Researcher: The surface this nanobody covers is a patch of helices and loops, much of it near the C-terminus of the target, a helix-hairpin-helix DNA-binding motif class 1 domain-containing protein.

The target sequence is: MKNQELARIFRHVALYLEMDNDIILKKRSFLKFSKSKGFRNLGETEFLRRSRRSEASPKIFRIRAYENAANSLESLPDDIENIYKKGGIKALEDVQGVGRGIAEKIEEYLKTGKIKHYEEMKKRVPVDIDSLSAVEGLGPKKILILYKKLKIKNLKDLENSAQAGKIRKLAGFGAKTEENIYSQRHWLRKDEQ

The starting binder is: QVQLVESGGGLVQAGGSLRLSCAASGLTLSGYALGWFRQAPGKEREFVAAILGKGFTYYADSVKGRFTISRDNSKNTQYLQMNSLKPEDTAVYYCAARDLSRSLYSGGLAYWGQGTQVTVSS

A model of the two together, with the target as the first chain:
Amino acid sequence: MKNQELARIFRHVALYLEMDNDIILKKRSFLKFSKSKGFRNLGETEFLRRSRRSEASPKIFRIRAYENAANSLESLPDDIENIYKKGGIKALEDVQGVGRGIAEKIEEYLKTGKIKHYEEMKKRVPVDIDSLSAVEGLGPKKILILYKKLKIKNLKDLENSAQAGKIRKLAGFGAKTEENIYSQRHWLRKDEQ
Amino acid sequence: QVQLVESGGGLVQAGGSLRLSCAASGLTLSGYALGWFRQAPGKEREFVAAILGKGFTYYADSVKGRFTISRDNSKNTQYLQMNSLKPEDTAVYYCAARDLSRSLYSGGLAYWGQGTQVTVSS
Repeated sequence: MKNQELARIFRHVALYLEMDNDIILKKRSFLKFSKSKGFRNLGETEFLRRSRRSEASPKIFRIRAYENAANSLESLPDDIENIYKKGGIKALEDVQGVGRGIAEKIEEYLKTGKIKHYEEMKKRVPVDIDSLSAVEGLGPKKILILYKKLKIKNLKDLENSAQAGKIRKLAGFGAKTEENIYSQRHWLRKDEQ
Repeated sequence: QVQLVESGGGLVQAGGSLRLSCAASGLTLSGYALGWFRQAPGKEREFVAAILGKGFTYYADSVKGRFTISRDNSKNTQYLQMNSLKPEDTAVYYCAARDLSRSLYSGGLAYWGQGTQVTVSS
């Protein structure tokens, strides 16, 4: 089913978006806003709708949209391709967690086999994002730093650099963080003995 | 659906022992790499131990020789035997299971338990 591949792509897009350096500050502003303004009865959905109109879909809301869509696609009993064939893009928008922007990405994938924006993100940061993001203590921003500073593209590159003591020298990393990264090397390998 | 439930945590004096258990439902542990991680307040979650599908074990240097990971496939449970405990071992301990047969999308490669507190007093 195409549902699982689309969910995988959308989770990758969310991770690439999180590599941008402003995401943490916007998450904190949202949480502060929702608690201080008594947003309890409207919740996150109304806050997102209002912010979308004024700020052109801030990156934190796009991250959540892709994550929610991925979850919905994985739990969806019907093949998303069949839903599209029966009711077009409007039927895609009826899927929980799938708004117009996400529906357009699904349509693009179903028609062309690719999502242009995702392909561009992969070209800019050509790393094995599935494997690297599985490392406990290594979030998207740290993955980007490791790629830019040490050209780390995969778990083998990560292991070699950690063993050589190169990671601890980077800002935001230290000996303890490097040791934690290296100690996971066997836990993360598919067929390691 | 899939659940990992830790038990066996508690308060213990330095030099003492504890045995943590992690019972699984919704998956069969024999097909997974199994692990333990821990997180002390204000610190990032760190690797403690792993047992792989073929039974090989690996440990963080800080626990090597004191901790033993094991599994009992008939009970669908993994264990962490912790001996010669030190105050520095104080943390919330999490069990984890990773699918050996699949490369999955980021952030979703492992199942995690809710954690059990271990406190080692001096």

Modeller: The structures and binding effects I describe are all computed, and none is measured. Numbering runs sequentially along each chain, without an antibody scheme. At the start, the binder's A33, F37, F47, A50, A96 and R98 gather around the target's W187, while the binder's E44 forms a salt bridge with target K142.

Researcher: Tell me if R102L compromises binding.

Modeller: Yes, predicted binding is severely compromised. The binder's R102, in CDR3, only grazes target K190, yet with leucine there the binder cannot be placed reliably. The replacement trades a charged side chain for a hydrophobic one, but so faint a contact doesn't explain so large a loss. The starting design remains the running best.

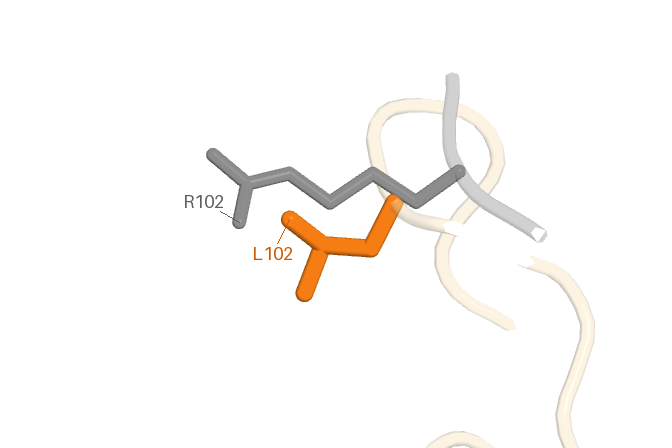
R102L is shown with the old side chain gray and the new one orange; target residues, blue in close-ups, are too distant to appear here. Throughout, dashed lines are the polar contacts of just the one model drawn; the description keeps to bonds found in a majority of the models.

Researcher: Will L52N let the binder engage the target more strongly?

Modeller: No, it should engage about as strongly. In CDR2, L52 rests against E192 and Q193 of the target's tail. The more polar asparagine just brushes E192, and the binder's R98 loses its hydrogen bond to the backbone of target R189. Those losses appear to cost little, but with nothing gained, leucine stays.

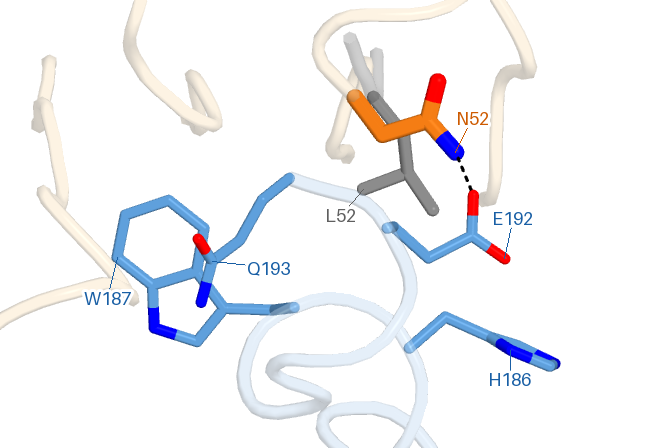
L52N is shown with target H186, W187, E192 and Q193.

Researcher: Can I order L52K without worrying about losing binding?

Modeller: Going by the prediction, yes: binding should improve. Where leucine lies against target E192 and Q193, lysine hydrogen-bonds to the backbone of target H186 and R189. Its long side chain ends in a charged amine, which plausibly suits the carbonyl oxygens left available where a helix ends. Asparagine may be too short to reach them. L52K is carried forward in the running best.

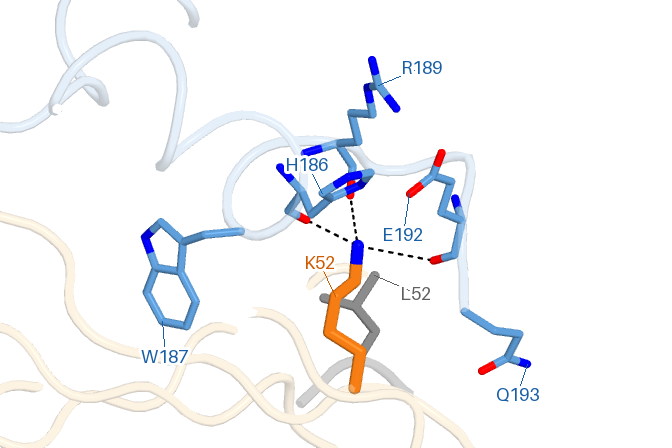
L52K is shown with target H186, W187, R189, E192 and Q193.

Researcher: Is it true, as my colleague thinks, that the R98L variant binds the target more poorly than the running best?

Modeller: No, predicted binding is comparable. R98, in CDR3, lies against target W187 and L188. Leucine keeps the W187 contact, while the binder's L100 picks up L188. That shared hydrophobic coverage may make up for the missing arginine, but the replacement isn't kept.

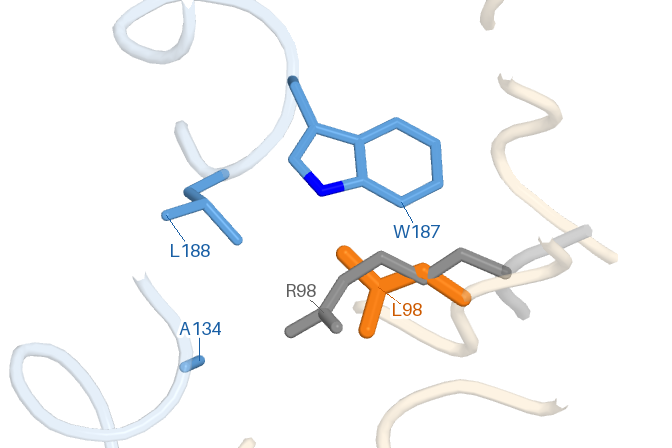
R98L is shown with target A134, W187 and L188.

Researcher: What's Y105R likely to do to binding?

Modeller: Likely nothing, as modelled. Y105 in CDR3 sits against target R8 and D130 and hydrogen-bonds to target E74. Arginine keeps the first two contacts, loses the hydrogen bond and brings its positive charge close to that of R8. The retained packing may be what counts here. Tyrosine stays.

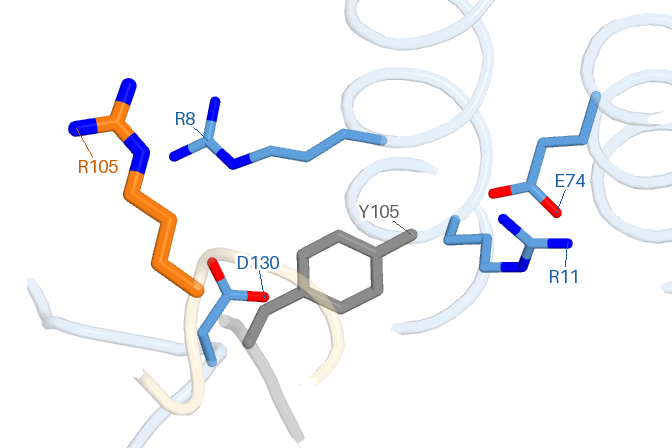
Y105R is shown with target R8, R11, E74 and D130.

Researcher: Tell me if G53N compromises binding.

Modeller: No, binding is predicted to stay intact. G53 in CDR2 has no lasting contact with the target, and asparagine only skims target D191. There seems to be room for a side chain, though this one finds little to hold, so the running best is unchanged.

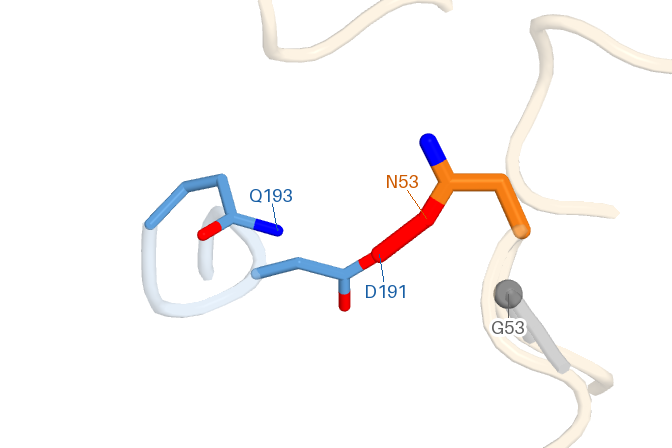
G53N is shown with target D191 and Q193.

Researcher: Will Y58M give the binder a stronger hold on the target?

Modeller: No, a weaker one is expected. Y58 in CDR2 leans on target H186. Methionine does too, and the binder's F56 now joins in. Since the contact survives, I infer that its quality matters: a flat aromatic ring may fit the histidine better than a flexible chain does. Y58 is retained.

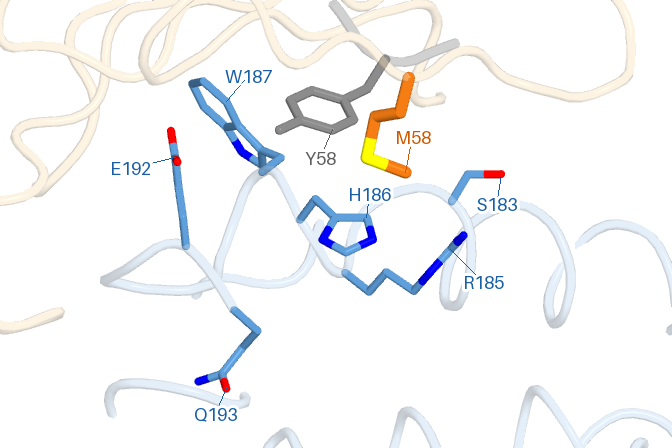
Y58M is shown with target S183, R185, H186, W187, E192 and Q193.

Researcher: Can I order R98K without risking a loss of binding?

Modeller: No, predicted binding drops. Lysine preserves the charge and the contact with target W187, but gives up arginine's contact with target L188. Uncharged leucine is tolerated here with the binder's L100 covering L188, and no such compensation appears with lysine. That suggests packing matters more than charge at this position. R98 stays.

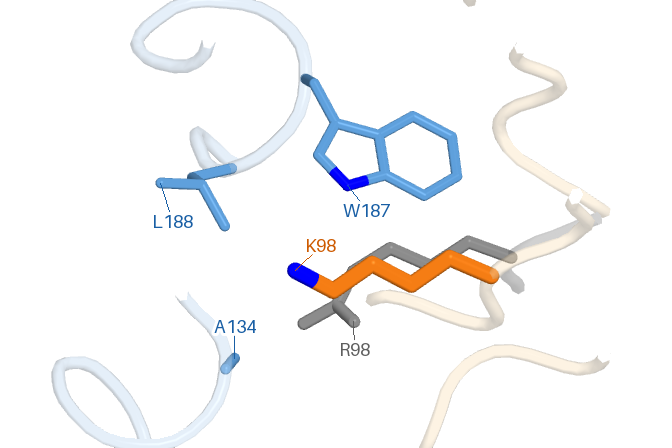
R98K is shown with target A134, W187 and L188.

Researcher: My colleague thinks the L104F variant binds more poorly than the running best. Is that true?

Modeller: No, the two are comparable in the predictions. L104 in CDR3 has no consistent target contact in this design, whereas the larger phenylalanine reaches target R8 and D130. Laying a ring against these charged residues apparently adds little, and leucine is kept.

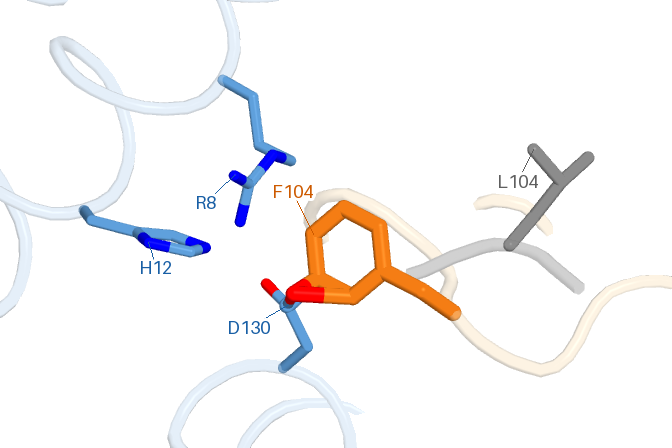
L104F is shown with target R8, H12 and D130.

Researcher: What's Y58R likely to do to binding?

Modeller: Likely diminish it, and the computed loss is large. Arginine keeps tyrosine's contact with target H186 and even adds a hydrogen bond to it, but sits near the positive target R185. Elsewhere, binder K52 gains contact with H186, binder D61 approaches the similarly negative target E179, and binder F47 loses target W187. Charge repulsion and disturbed packing probably outweigh the gains, so the replacement is dropped.

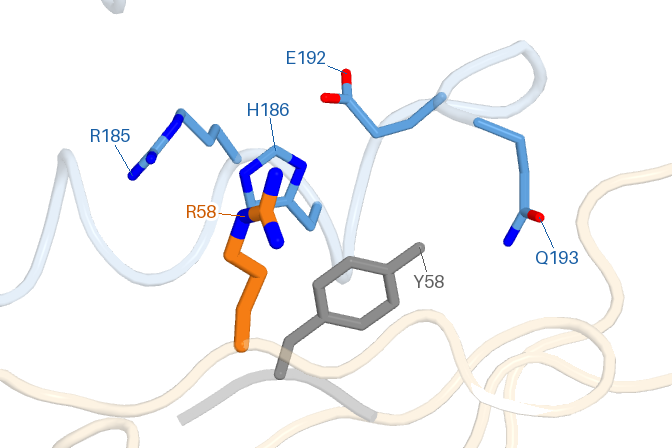
Y58R is shown with target R185, H186, E192 and Q193.

Researcher: Tell me if R98Y compromises binding.

Modeller: Yes, modelled binding suffers badly. Tyrosine keeps arginine's contacts with target W187 and L188 and adds target A134. The binder's K52 also settles against target H186 and W187, and its L100 against L188, while its Y105 leaves target R8. A rigid ring may shift the neighbouring loops unfavorably, but the contacts alone don't account for the size of the drop. The running best keeps R98.

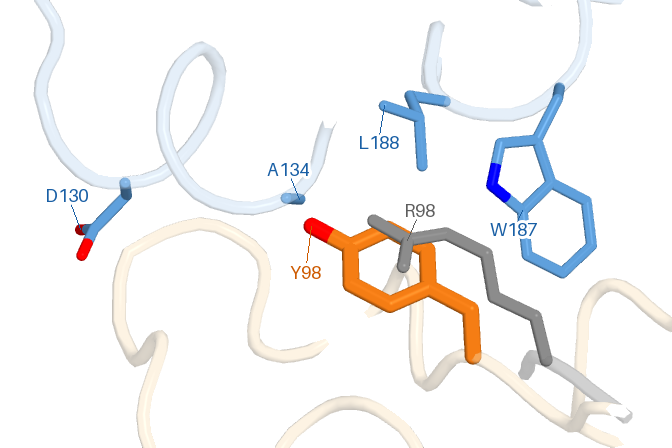
R98Y is shown with target D130, A134, W187 and L188.

Researcher: Will L109Y let the binder engage the target more strongly?

Modeller: Yes, more strongly, according to the prediction. L109 in CDR3 makes no stable contact with the target. Tyrosine fits against target A134 and W187, hydrogen-bonding to W187 and to the backbone of A134. Its ring and hydroxyl seem well matched to a hydrophobic spot with polar partners nearby. In addition, binder K52 meets target H186, binder L104 meets target L188, and the backbone of binder S106 hydrogen-bonds to target D130. L109Y joins L52K in the running best.

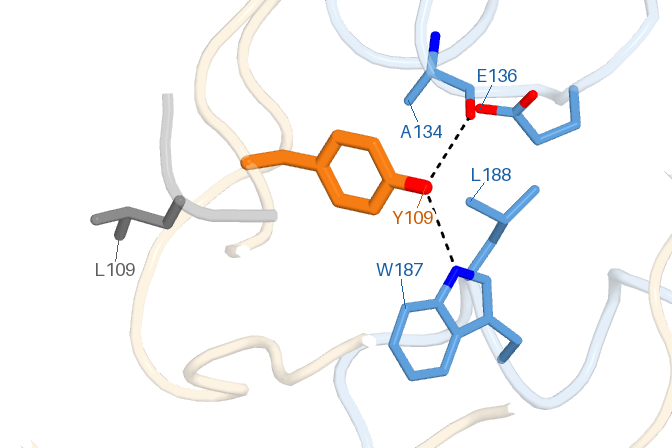
L109Y is shown with target A134, E136, W187 and L188.

Researcher: Can I order Y58L without worrying about losing binding?

Modeller: No, binding is expected to fall sharply. The binder's Y58 now rests on both H186 and Q193 of the target. This trial yields no trustworthy binding arrangement, so leucine's contacts can't be described. Together with methionine, it suggests that hydrophobicity alone can't stand in for the tyrosine, which stays.

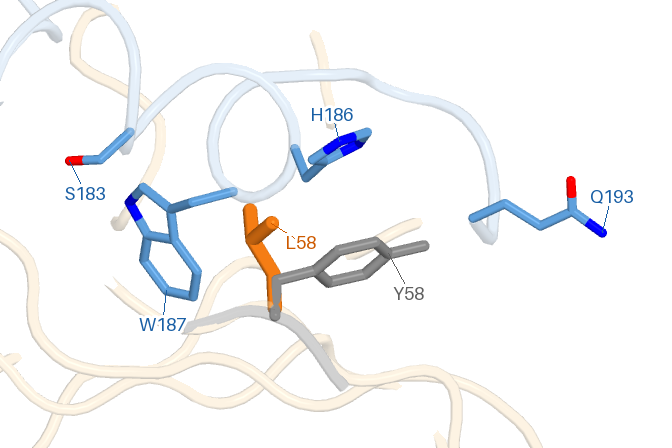
Y58L is laid onto the earlier design's pose, with target S183, H186, W187 and Q193.

Researcher: Is my colleague right that the L104P variant binds more poorly than the running best? I would value your opinion.

Modeller: Yes, the prediction sides with your colleague. The binder's L104 now nestles against target S131, A134 and L188, while proline touches target D130 and A134. Binder R98 picks up L188, but binder S106 loses its bond to D130, and binder Y109 loses both its packing and its hydrogen bond with A134. Proline's constrained backbone probably reshapes this stretch of CDR3. It isn't adopted.

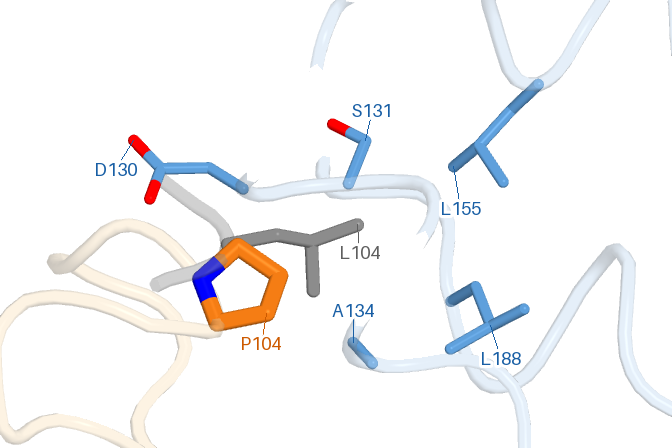
L104P is shown with target D130, S131, A134, L155 and L188.

Researcher: What's G35A likely to do to binding?

Modeller: Likely diminish it, by the computed result. G35 in CDR1 scarcely meets target W187, and alanine's methyl group presses against it. Meanwhile binder E44 loses contact with target G137, binder R45 its salt bridge with target E136, and binder R98 its bond to the backbone of target R189. Glycine may be leaving space that the tryptophan needs, and it is retained.

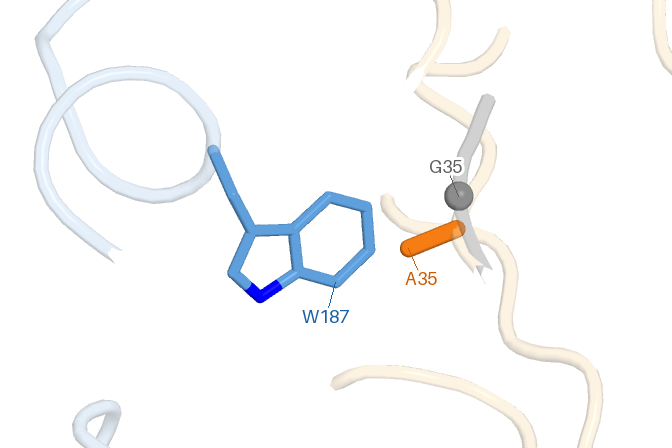
G35A is shown with target W187.

Researcher: Tell me if A33V compromises binding.

Modeller: Yes, and the predicted loss is large. In the running best, A33 of CDR1 touches target W187 only lightly. Valine makes fuller contact, but binder K52 no longer lies against target H186, and binder S106 loses its bond to target D130. Relief of a like-charge pairing between binder K43 and target K176 doesn't rescue it. The branched side chain probably crowds the tryptophan, so alanine stays.

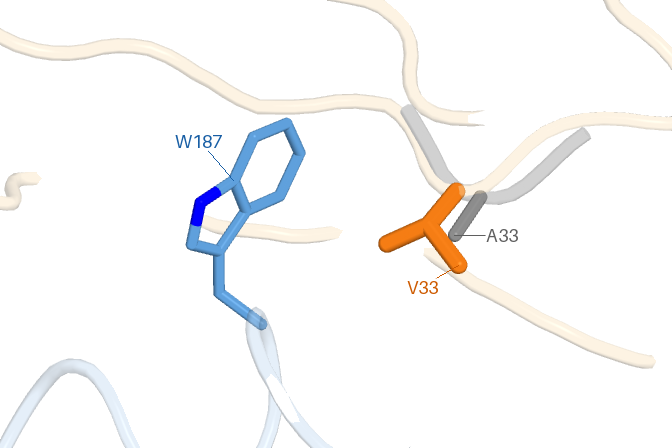
A33V is shown with target W187.

Researcher: Will A110G let the binder engage the target more strongly?

Modeller: No, less strongly, as modelled. A110 in CDR3 has a glancing contact with target W187 that glycine lacks. Hydrogen bonds also disappear between binder R98 and the W187 backbone, binder S106 and target D130, and binder Y109 and the backbone of target A134. Glycine's flexibility may loosen the loop that presents these residues. A110 is kept.

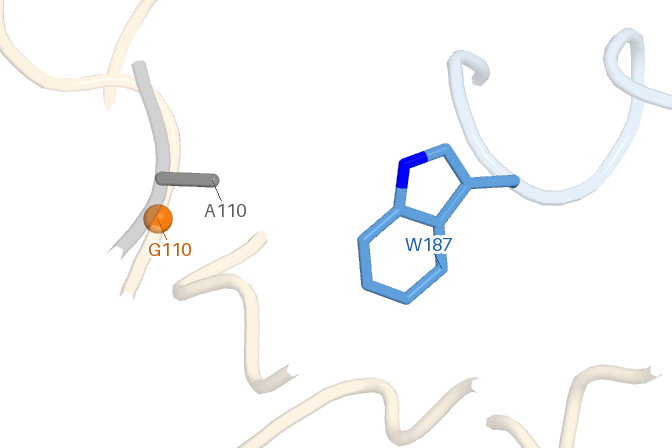
A110G is shown with target W187.

Researcher: Which design comes out best overall?

Modeller: The one carrying L52K/L109Y, which has a confidently modelled interface and is predicted to bind far better than the start.

Its sequence is: QVQLVESGGGLVQAGGSLRLSCAASGLTLSGYALGWFRQAPGKEREFVAAIKGKGFTYYADSVKGRFTISRDNSKNTQYLQMNSLKPEDTAVYYCAARDLSRSLYSGGYAYWGQGTQVTVSS

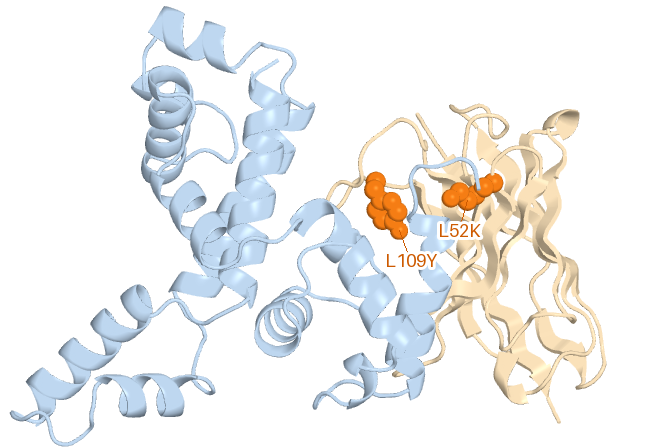
The whole final complex is shown with the target pale blue, the binder pale orange and the L52K/L109Y side chains as orange spheres.

Researcher: So what does this target want from a binder?

Modeller: The predictions favor enclosing target W187 without crowding it. The binder's F37, F47, A96 and R98 supply packing, tyrosine at 109 adds a ring that also hydrogen-bonds, and small A33 and G35 appear to leave room. At binder position 98, leucine is tolerated, unlike lysine or tyrosine.

Around that centre, they favor lysine at binder position 52, which in the final design bonds to the backbone of target H186, R189 and D191 and forms a salt bridge with D191. Binder position 58 prefers tyrosine against target H186 over methionine, leucine or arginine. The framework's E44 and R45 pair with target K142 and E136, though no trial replaces them.

On the binder, the predictions argue against extra bulk at 33 or 35, proline at 104, glycine at 110 and, for reasons the contacts leave open, leucine at 102. A new contact is worth judging by what the rest of the interface gains or loses with it.